Q: How does a small helical protein grip a surface where greasy patches lie among charges and exposed backbone? That is the problem on NirD, the small subunit of nitrite reductase from Sulfidibacter corallicola.

The target sequence: MSSAPRWQVVGHIDQIPLRGARVVQTPLGNIALFRAAVDRVYALEDRCPHRGGPLSEGLVHNGRVTCPLHQYVIELDTGEAVYPDEGCVTTYPVRLEEGRIEIDLTGSRQTEPSPSGCAV

The starting binder, a 66-residue minibinder: NLQQLLNSPPGRMMRKEVEKFSEEEARDIIRILRRRINSPFTPPELKEFYRAFLEILRERFPHLFQ

Structure prediction before any mutation:
Amino acid sequence: MSSAPRWQVVGHIDQIPLRGARVVQTPLGNIALFRAAVDRVYALEDRCPHRGGPLSEGLVHNGRVTCPLHQYVIELDTGEAVYPDEGCVTTYPVRLEEGRIEIDLTGSRQTEPSPSGCAV
Amino acid sequence: NLQQLLNSPPGRMMRKEVEKFSEEEARDIIRILRRRINSPFTPPELKEFYRAFLEILRERFPHLFQ
């Protein structure tokens, strides 16, 4: 993979309701775009760490999303499950360019499995 | 069932998260949950999750349900 970011347009922020989500299909799989605030979008793998359910169907609150299957709470900025739960989902860098949502599909944790989850 | 969920570790975690909500956030989330519950496209299993969360909100913010 390239060491430089590769920004791709995946949508427009106006397509996502506040505290809602939109799923985009990519070569890496389904990615959930969460609109956590008026001008804040996070991009995470659309897969709950516990059983792989669609994280995009969760409830977005306070920079987190609660998964509907077993109510795991995931931090949107890191993809890590909130203690006492364990696990993580891949996050992707996001930028907004005049309302266009761009993501870098190289991701923050593409190449290294973690024995304790999605540590740095 | 709802009471089993509410008394389980996941239910306790959901309550701890709701304790942190502002009233503005709670109002927004109640609105979202009602729309999702009333949509014919929401699978029944998700509706049960949304109803459980709505009940927790009713317990914490009963004045928002008047």

A: The site is mostly strands and loops, with the target's Leu59, Pro68 and Val73 offering nonpolar surface and its Arg19, Glu57, Arg64 and Asp85 carrying charge. Every structure and outcome here is computed, and none is a laboratory measurement.

Q: The binder's Glu25 forms a salt bridge with target Arg19, rests against His61 and hydrogen-bonds to the Asn62 backbone. Is glutamate 25 to asparagine a predicted improvement or regression?

A: A regression, so the start remains the running best. No reliable pose emerges. Asparagine is shorter and uncharged, and probably cannot keep those interactions.

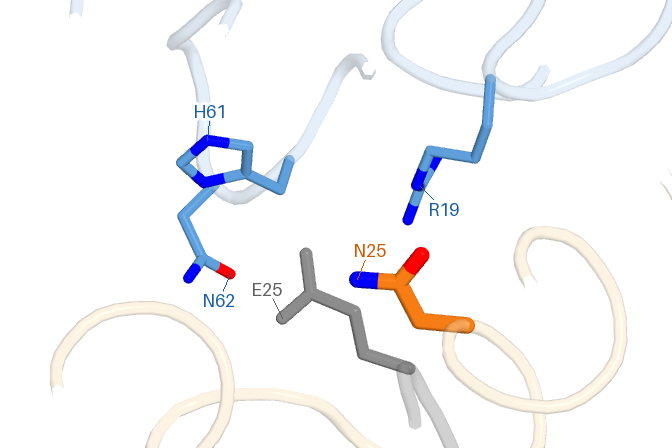
Glutamate 25 to asparagine near target Arg19, His61 and Asn62, with the old side chain gray, the new one orange and target residues blue. Only one of the repeated predictions is pictured each time, with dashes for its possible hydrogen bonds; some don't hold up in repeat predictions, and the text doesn't count them.

Q: The binder's Arg36 hydrogen-bonds to the backbone of target Gly58. How would arginine 36 to asparagine change the interaction?

A: It is predicted to weaken it, leaving the binder's placement uncertain. Asparagine can donate hydrogen bonds, but may not reach that far.

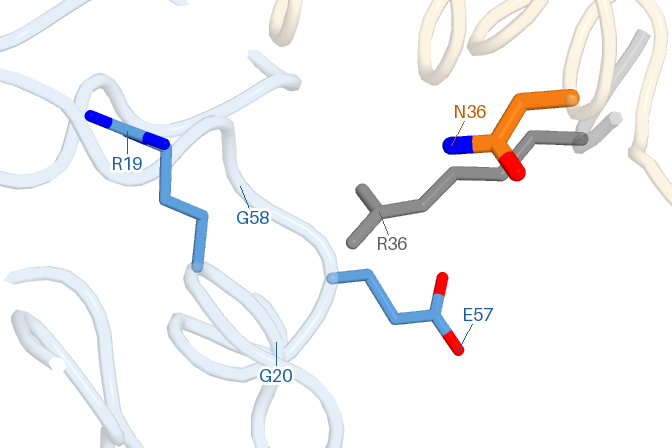
Arginine 36 to asparagine, with target Arg19, Gly20, Glu57 and Gly58.

Q: The binder's Leu33 lies against target Leu59. Is leucine 33 to tyrosine predicted to bind more strongly?

A: No, more weakly, with no dependable pose. A bulky ring may crowd this spot.

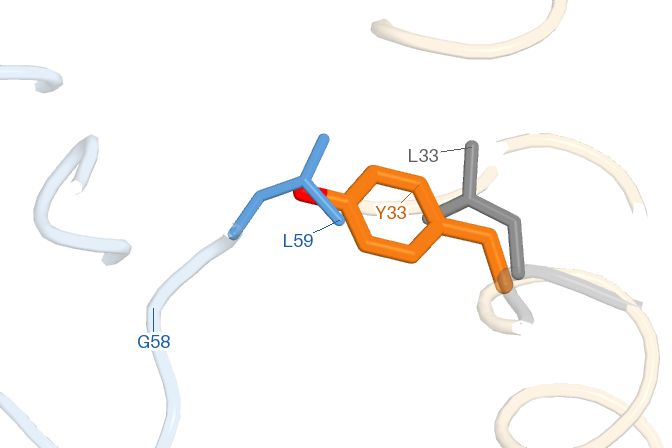
Leucine 33 to tyrosine, overlaid on the earlier pose, with target Gly58 and Leu59.

Q: Take proline 10 to aspartate, phenylalanine 21 to leucine, arginine 36 to glutamate and phenylalanine 49 to asparagine. Pro10 touches target Gln71, Phe21 His61, Arg36 the Gly58 backbone, and Phe49 Thr66, Pro68 and Gln71. How does this variant alter the interaction?

A: The predicted interaction is greatly diminished, and the pose is unresolved. Removing aromatic rings and reversing a charge near target Glu57 could both hurt, but their shares cannot be separated.

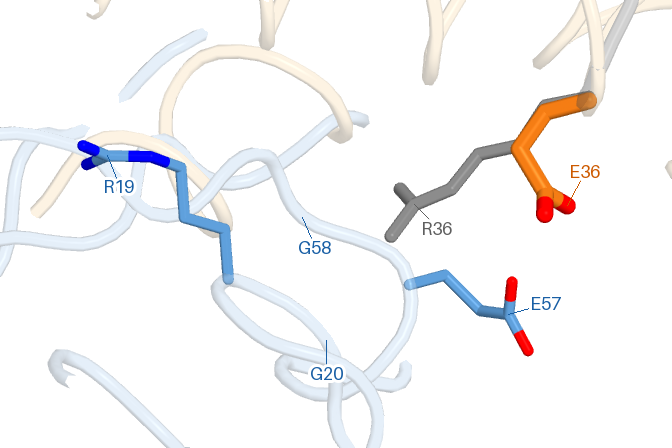
Arginine 36 to glutamate, overlaid on the earlier pose, with target Arg19, Gly20, Glu57 and Gly58.

Q: Consider methionine 13 to valine, isoleucine 29 to tryptophan, leucine 33 to phenylalanine and phenylalanine 53 to tryptophan. Met13 touches target Val73. The others meet target Leu59, with Ile29 also reaching Arg19 and Phe53 Thr66. What is the predicted effect on binding?

A: Negative. No trustworthy pose is found. Enlarging several side chains around target Leu59 may overfill the space, though no single replacement can be blamed.

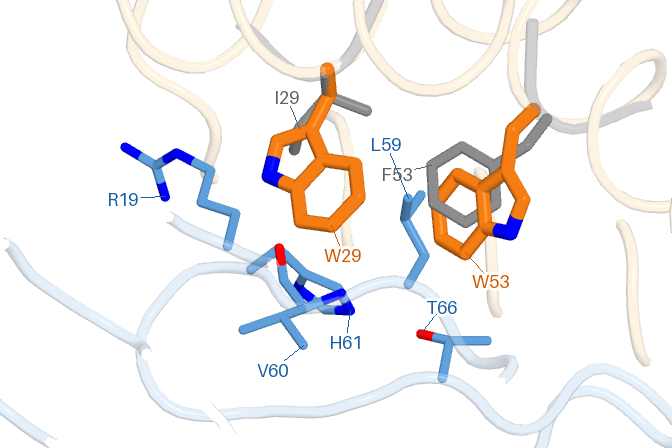
Isoleucine 29 and phenylalanine 53 to tryptophan, overlaid on the earlier pose, with target Arg19, Leu59, His61 and Thr66.

Q: True or false: arginine 36 to glutamine with phenylalanine 49 to methionine, changing the residues facing target Gly58 and Pro68, would cost binding.

A: True, binding is predicted to fall, and the arrangement becomes uncertain. Glutamine's shorter reach or methionine's lack of a flat ring could be responsible.

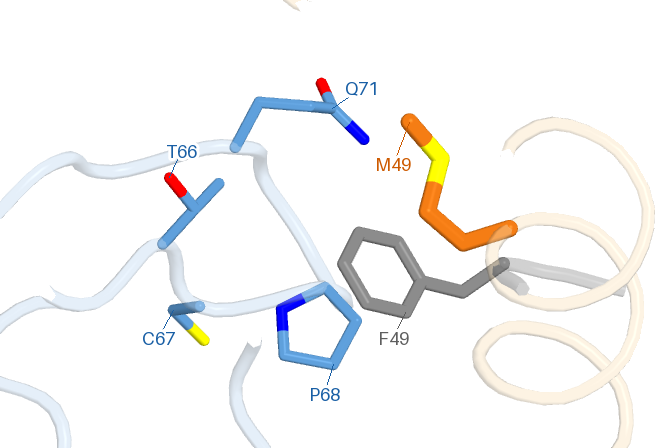
Phenylalanine 49 to methionine, with target Thr66, Cys67, Pro68 and Gln71.

Q: Is glutamate 25 to glutamine, at the salt bridge with target Arg19, an improvement or a regression?

A: A predicted regression, without a settled pose. Glutamine keeps the length, which suggests that the charge helps in this design.

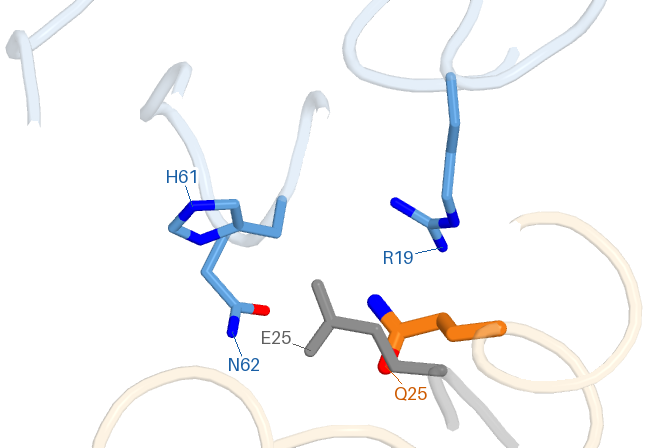
Glutamate 25 to glutamine, with target Arg19, His61 and Asn62.

Q: The binder's Met13 sits against target Val73. How would methionine 13 to arginine change the interaction?

A: It is predicted to strengthen it, and this becomes the running best. Arg13 still touches target Val73, reaches Pro84 and forms a salt bridge with Asp85, although the binder's Glu17 no longer packs against target Arg64. Arginine's stem apparently stands in for methionine while its tip finds an opposite charge.

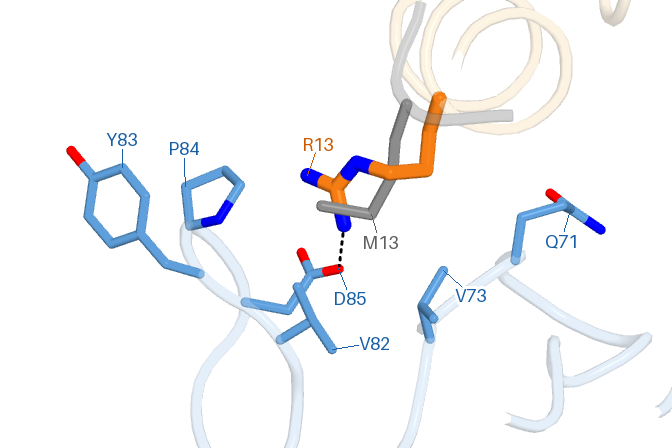
Methionine 13 to arginine, with target Gln71, Val73, Pro84 and Asp85.

Q: The binder's Arg36 now hydrogen-bonds to the backbone at target Glu57 and Gly58. Is arginine 36 to serine predicted to bind more strongly?

A: No, more weakly, and the docking is uncertain. Like asparagine, serine is probably too short, and it lacks the positive charge that suits backbone carbonyls.

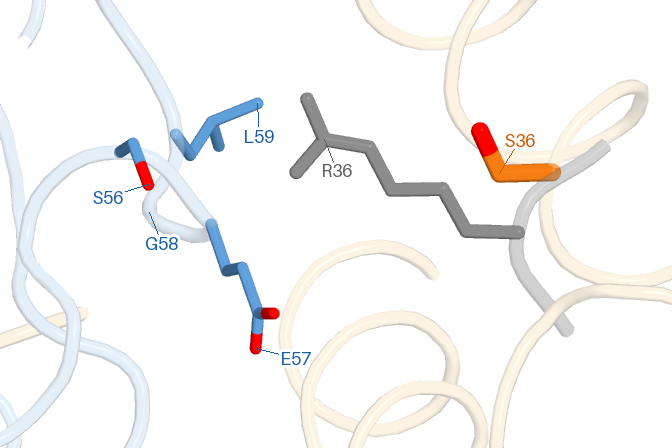
Arginine 36 to serine, with target Ser56, Glu57, Gly58 and Leu59.

Q: The binder's Phe49 covers target Leu59, Thr66, Pro68 and Gln71. State how phenylalanine 49 to tyrosine alters the interaction.

A: The predicted interaction is greatly enhanced, giving a new running best. Tyr49 rests on target Pro68 and Leu69. The binder's Arg13 gains a hydrogen bond to the target's Gln71 backbone and its Asp28 meets target Leu18, while its Glu17 loses the salt bridge with target Arg64. The interface seems to shift, but these contacts do not clearly explain so large a gain.

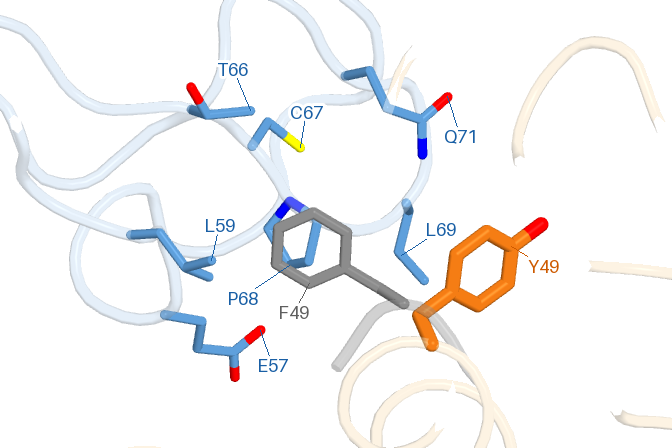
Phenylalanine 49 to tyrosine, with target Leu59, Thr66, Pro68, Leu69 and Gln71.

Q: Here the binder's Glu25 lies against target Arg19 and His61 and bonds to the Asn62 backbone. What is the effect of glutamate 25 to threonine?

A: Negative, and strongly so in the prediction. Thr25 only grazes those residues, and the binder's Arg13 loses its bond to target Gln71. In this setting, threonine seems too short to take over.

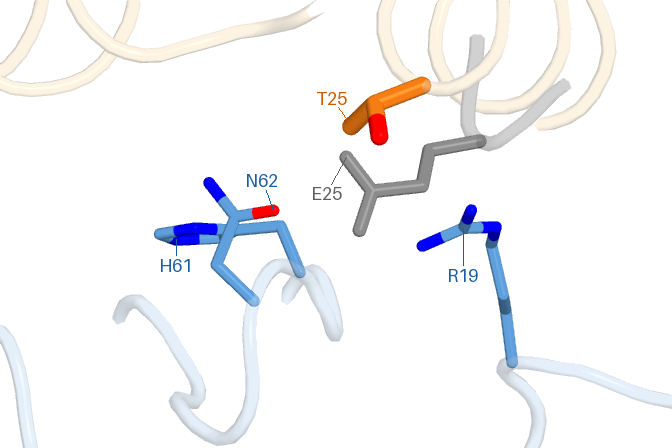
Glutamate 25 to threonine, with target Arg19, His61 and Asn62.

Q: The binder's Pro10 now just brushes target Gln71, and its Tyr49 rests on Pro68 and Leu69. True or false: proline 10 to glycine with tyrosine 49 to phenylalanine would cost binding.

A: False; predicted binding rises, and both replacements are carried forward. Gly10 makes little contact, while Phe49 spreads across target Gly58, Leu59, Thr66, Pro68 and Gln71. The binder's Lys16 gains a bond to the target's Tyr83 backbone. Glycine might let the helices settle differently, changing which ring fits best, but neither replacement is isolated here.

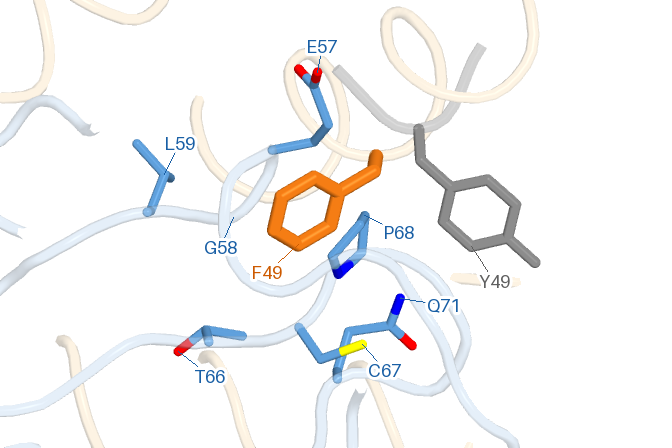
Tyrosine 49 to phenylalanine, with target Gly58, Leu59, Thr66, Pro68 and Gln71.

Q: Take glutamine 4 to arginine, lysine 16 to arginine, glutamate 25 to threonine and leucine 33 to alanine. Gln4 has no lasting contact, Lys16 bonds to target Tyr83, Glu25 to Arg19 and Asn62, and Leu33 touches Leu59. Improvement or regression?

A: A predicted improvement, and the new running best. Arg4 and Ala33 make no lasting contact, and Arg16 only skims the target's Tyr83 loop. Thr25 now hydrogen-bonds to target Arg19, Arg36 regains the target's Glu57 backbone, and Phe49 adds target Cys67. Perhaps the smaller alanine lets that helix sit within threonine's reach, though the credit belongs to the set.

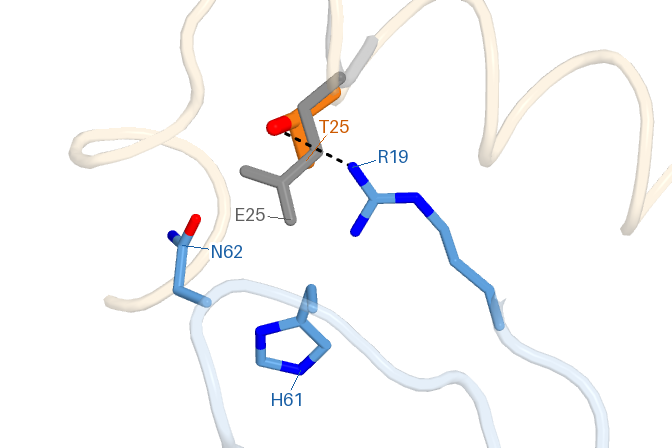
Glutamate 25 to threonine, with target Arg19, His61 and Asn62.

Q: The binder's Met14 touches target Gln71, Phe21 His61, Phe49 the stretch around Pro68, and Phe53 Leu59 and Thr66. How would methionine 14 to serine, phenylalanine 21 to glutamine, phenylalanine 49 to serine and phenylalanine 53 to isoleucine change the interaction?

A: They are predicted to weaken it severely, leaving no credible pose. Together they probably strip away too much nonpolar surface.

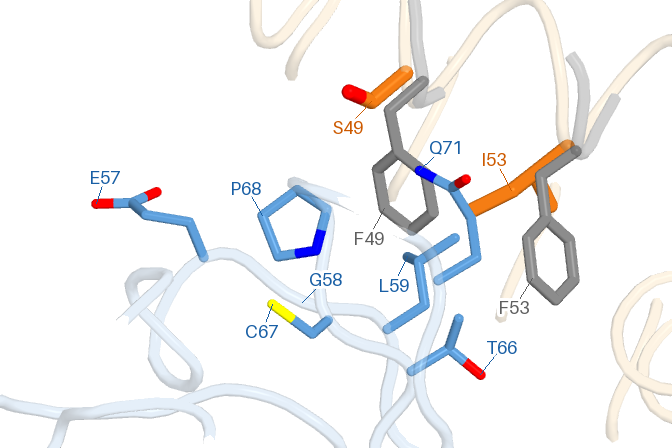
Phenylalanine 49 to serine and phenylalanine 53 to isoleucine, overlaid on the earlier pose, with target Leu59, Thr66, Pro68 and Gln71.

Q: Consider leucine 5 to tyrosine, phenylalanine 21 to tryptophan, aspartate 28 to proline and phenylalanine 53 to leucine. Leu5 grazes target Gln71, Phe21 meets His61, Asp28 pairs with Arg19, and Phe53 covers Leu59 and Thr66. Is stronger binding predicted?

A: No, much weaker, with the placement in doubt. Proline removes the charge facing target Arg19 and may distort its helix, but the other replacements could contribute too.

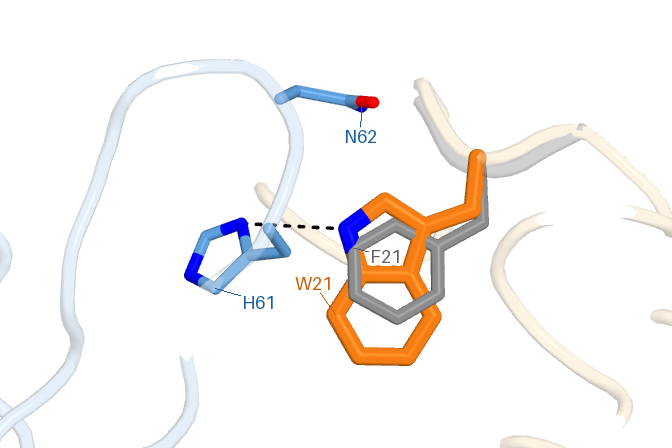
Phenylalanine 21 to tryptophan, with target His61 and Asn62.

Q: Take leucine 5 to tyrosine, glutamate 17 to methionine, lysine 20 to arginine and phenylalanine 53 to isoleucine. Leu5 and Phe53 sit as before. Glu17 touches target His61 and Val73 and forms a salt bridge with Arg64, which Lys20 also lies near. How is the interaction altered?

A: It is sharply diminished in the prediction. Tyr5 still only grazes target Gln71. Met17 touches target His61 and Thr66 but loses the salt bridge, Arg20 keeps a like charge beside Arg64, and Ile53 holds Leu59 but loses Thr66. Unbalanced positive charge and thinner packing may outweigh the new bonds from the binder's Arg36 and Tyr50 to target Glu57.

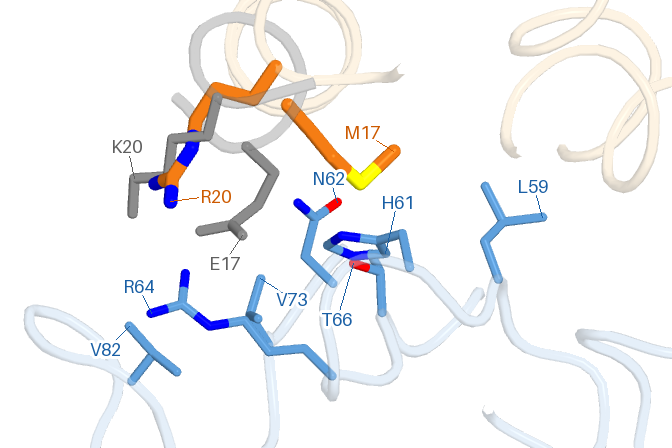
Glutamate 17 to methionine and lysine 20 to arginine, with target His61, Arg64, Thr66 and Val73.

Q: Consider arginine 16 to histidine, leucine 46 to lysine, phenylalanine 49 to tyrosine and phenylalanine 53 to methionine. Arg16 skims the target's Tyr83 loop, Leu46 touches Glu57 and Pro68, and both rings lie on Leu59 and Thr66. What is the predicted effect on binding?

A: Negative. Lys46 forms a salt bridge with target Glu57, and Tyr49 bonds to the Leu59 and Thr66 backbone. However, Lys46 leaves target Pro68, Met53 leaves Thr66, and His16 has no steady contact. The added polar bonds may not repay the lost packing.

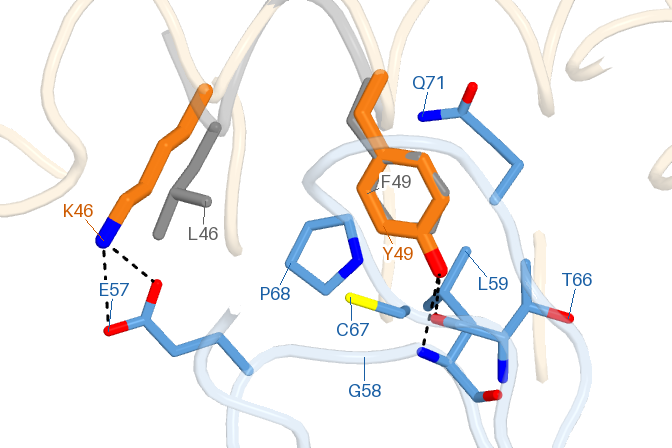
Phenylalanine 49 to tyrosine and leucine 46 to lysine, with target Glu57, Leu59, Thr66 and Pro68.

Q: Which design is best overall?

A: The one carrying Arg4, Gly10, Arg13, Arg16, Thr25 and Ala33. It is predicted to bind far better than the start, with a confidently modelled interface.

Its sequence: NLQRLLNSPGGRRMRREVEKFSEETARDIIRIARRRINSPFTPPELKEFYRAFLEILRERFPHLFQ

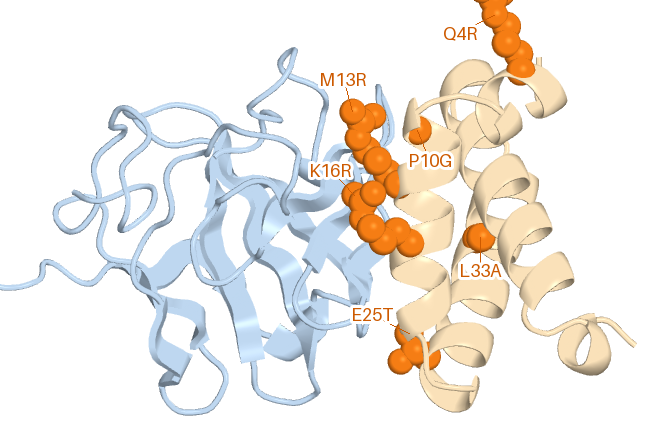
The final complex, with the target pale blue, the binder pale orange and side chains that differ from the start as orange spheres.

Q: What does this target want from a binder?

A: The predictions favor a nonpolar center, with the binder's Ile29, Leu46, Phe49, Tyr50 and Phe53 over the target's Leu59, Thr66 and Pro68 patch, Phe21 on target His61 and Met14 on target Gln71. Position 49 appears to need an aromatic ring, with phenylalanine or tyrosine preferred according to the surroundings.

Around that center, they favor long positive side chains: Arg13 reaching target Asp85, and Arg36 bonding to the target's Glu57 and Gly58 backbone. The acidic Glu17 and Asp28 face target Arg64 and Arg19, though neither is varied alone. Position 25 needs a partner for target Arg19, either glutamate or, only alongside other changes, threonine.

They argue against shortening Arg36, placing amides at 25 or crowding target Leu59 with a ring at 33. Every variant replacing Phe21 or Phe53 also fares worse, though always with other replacements present.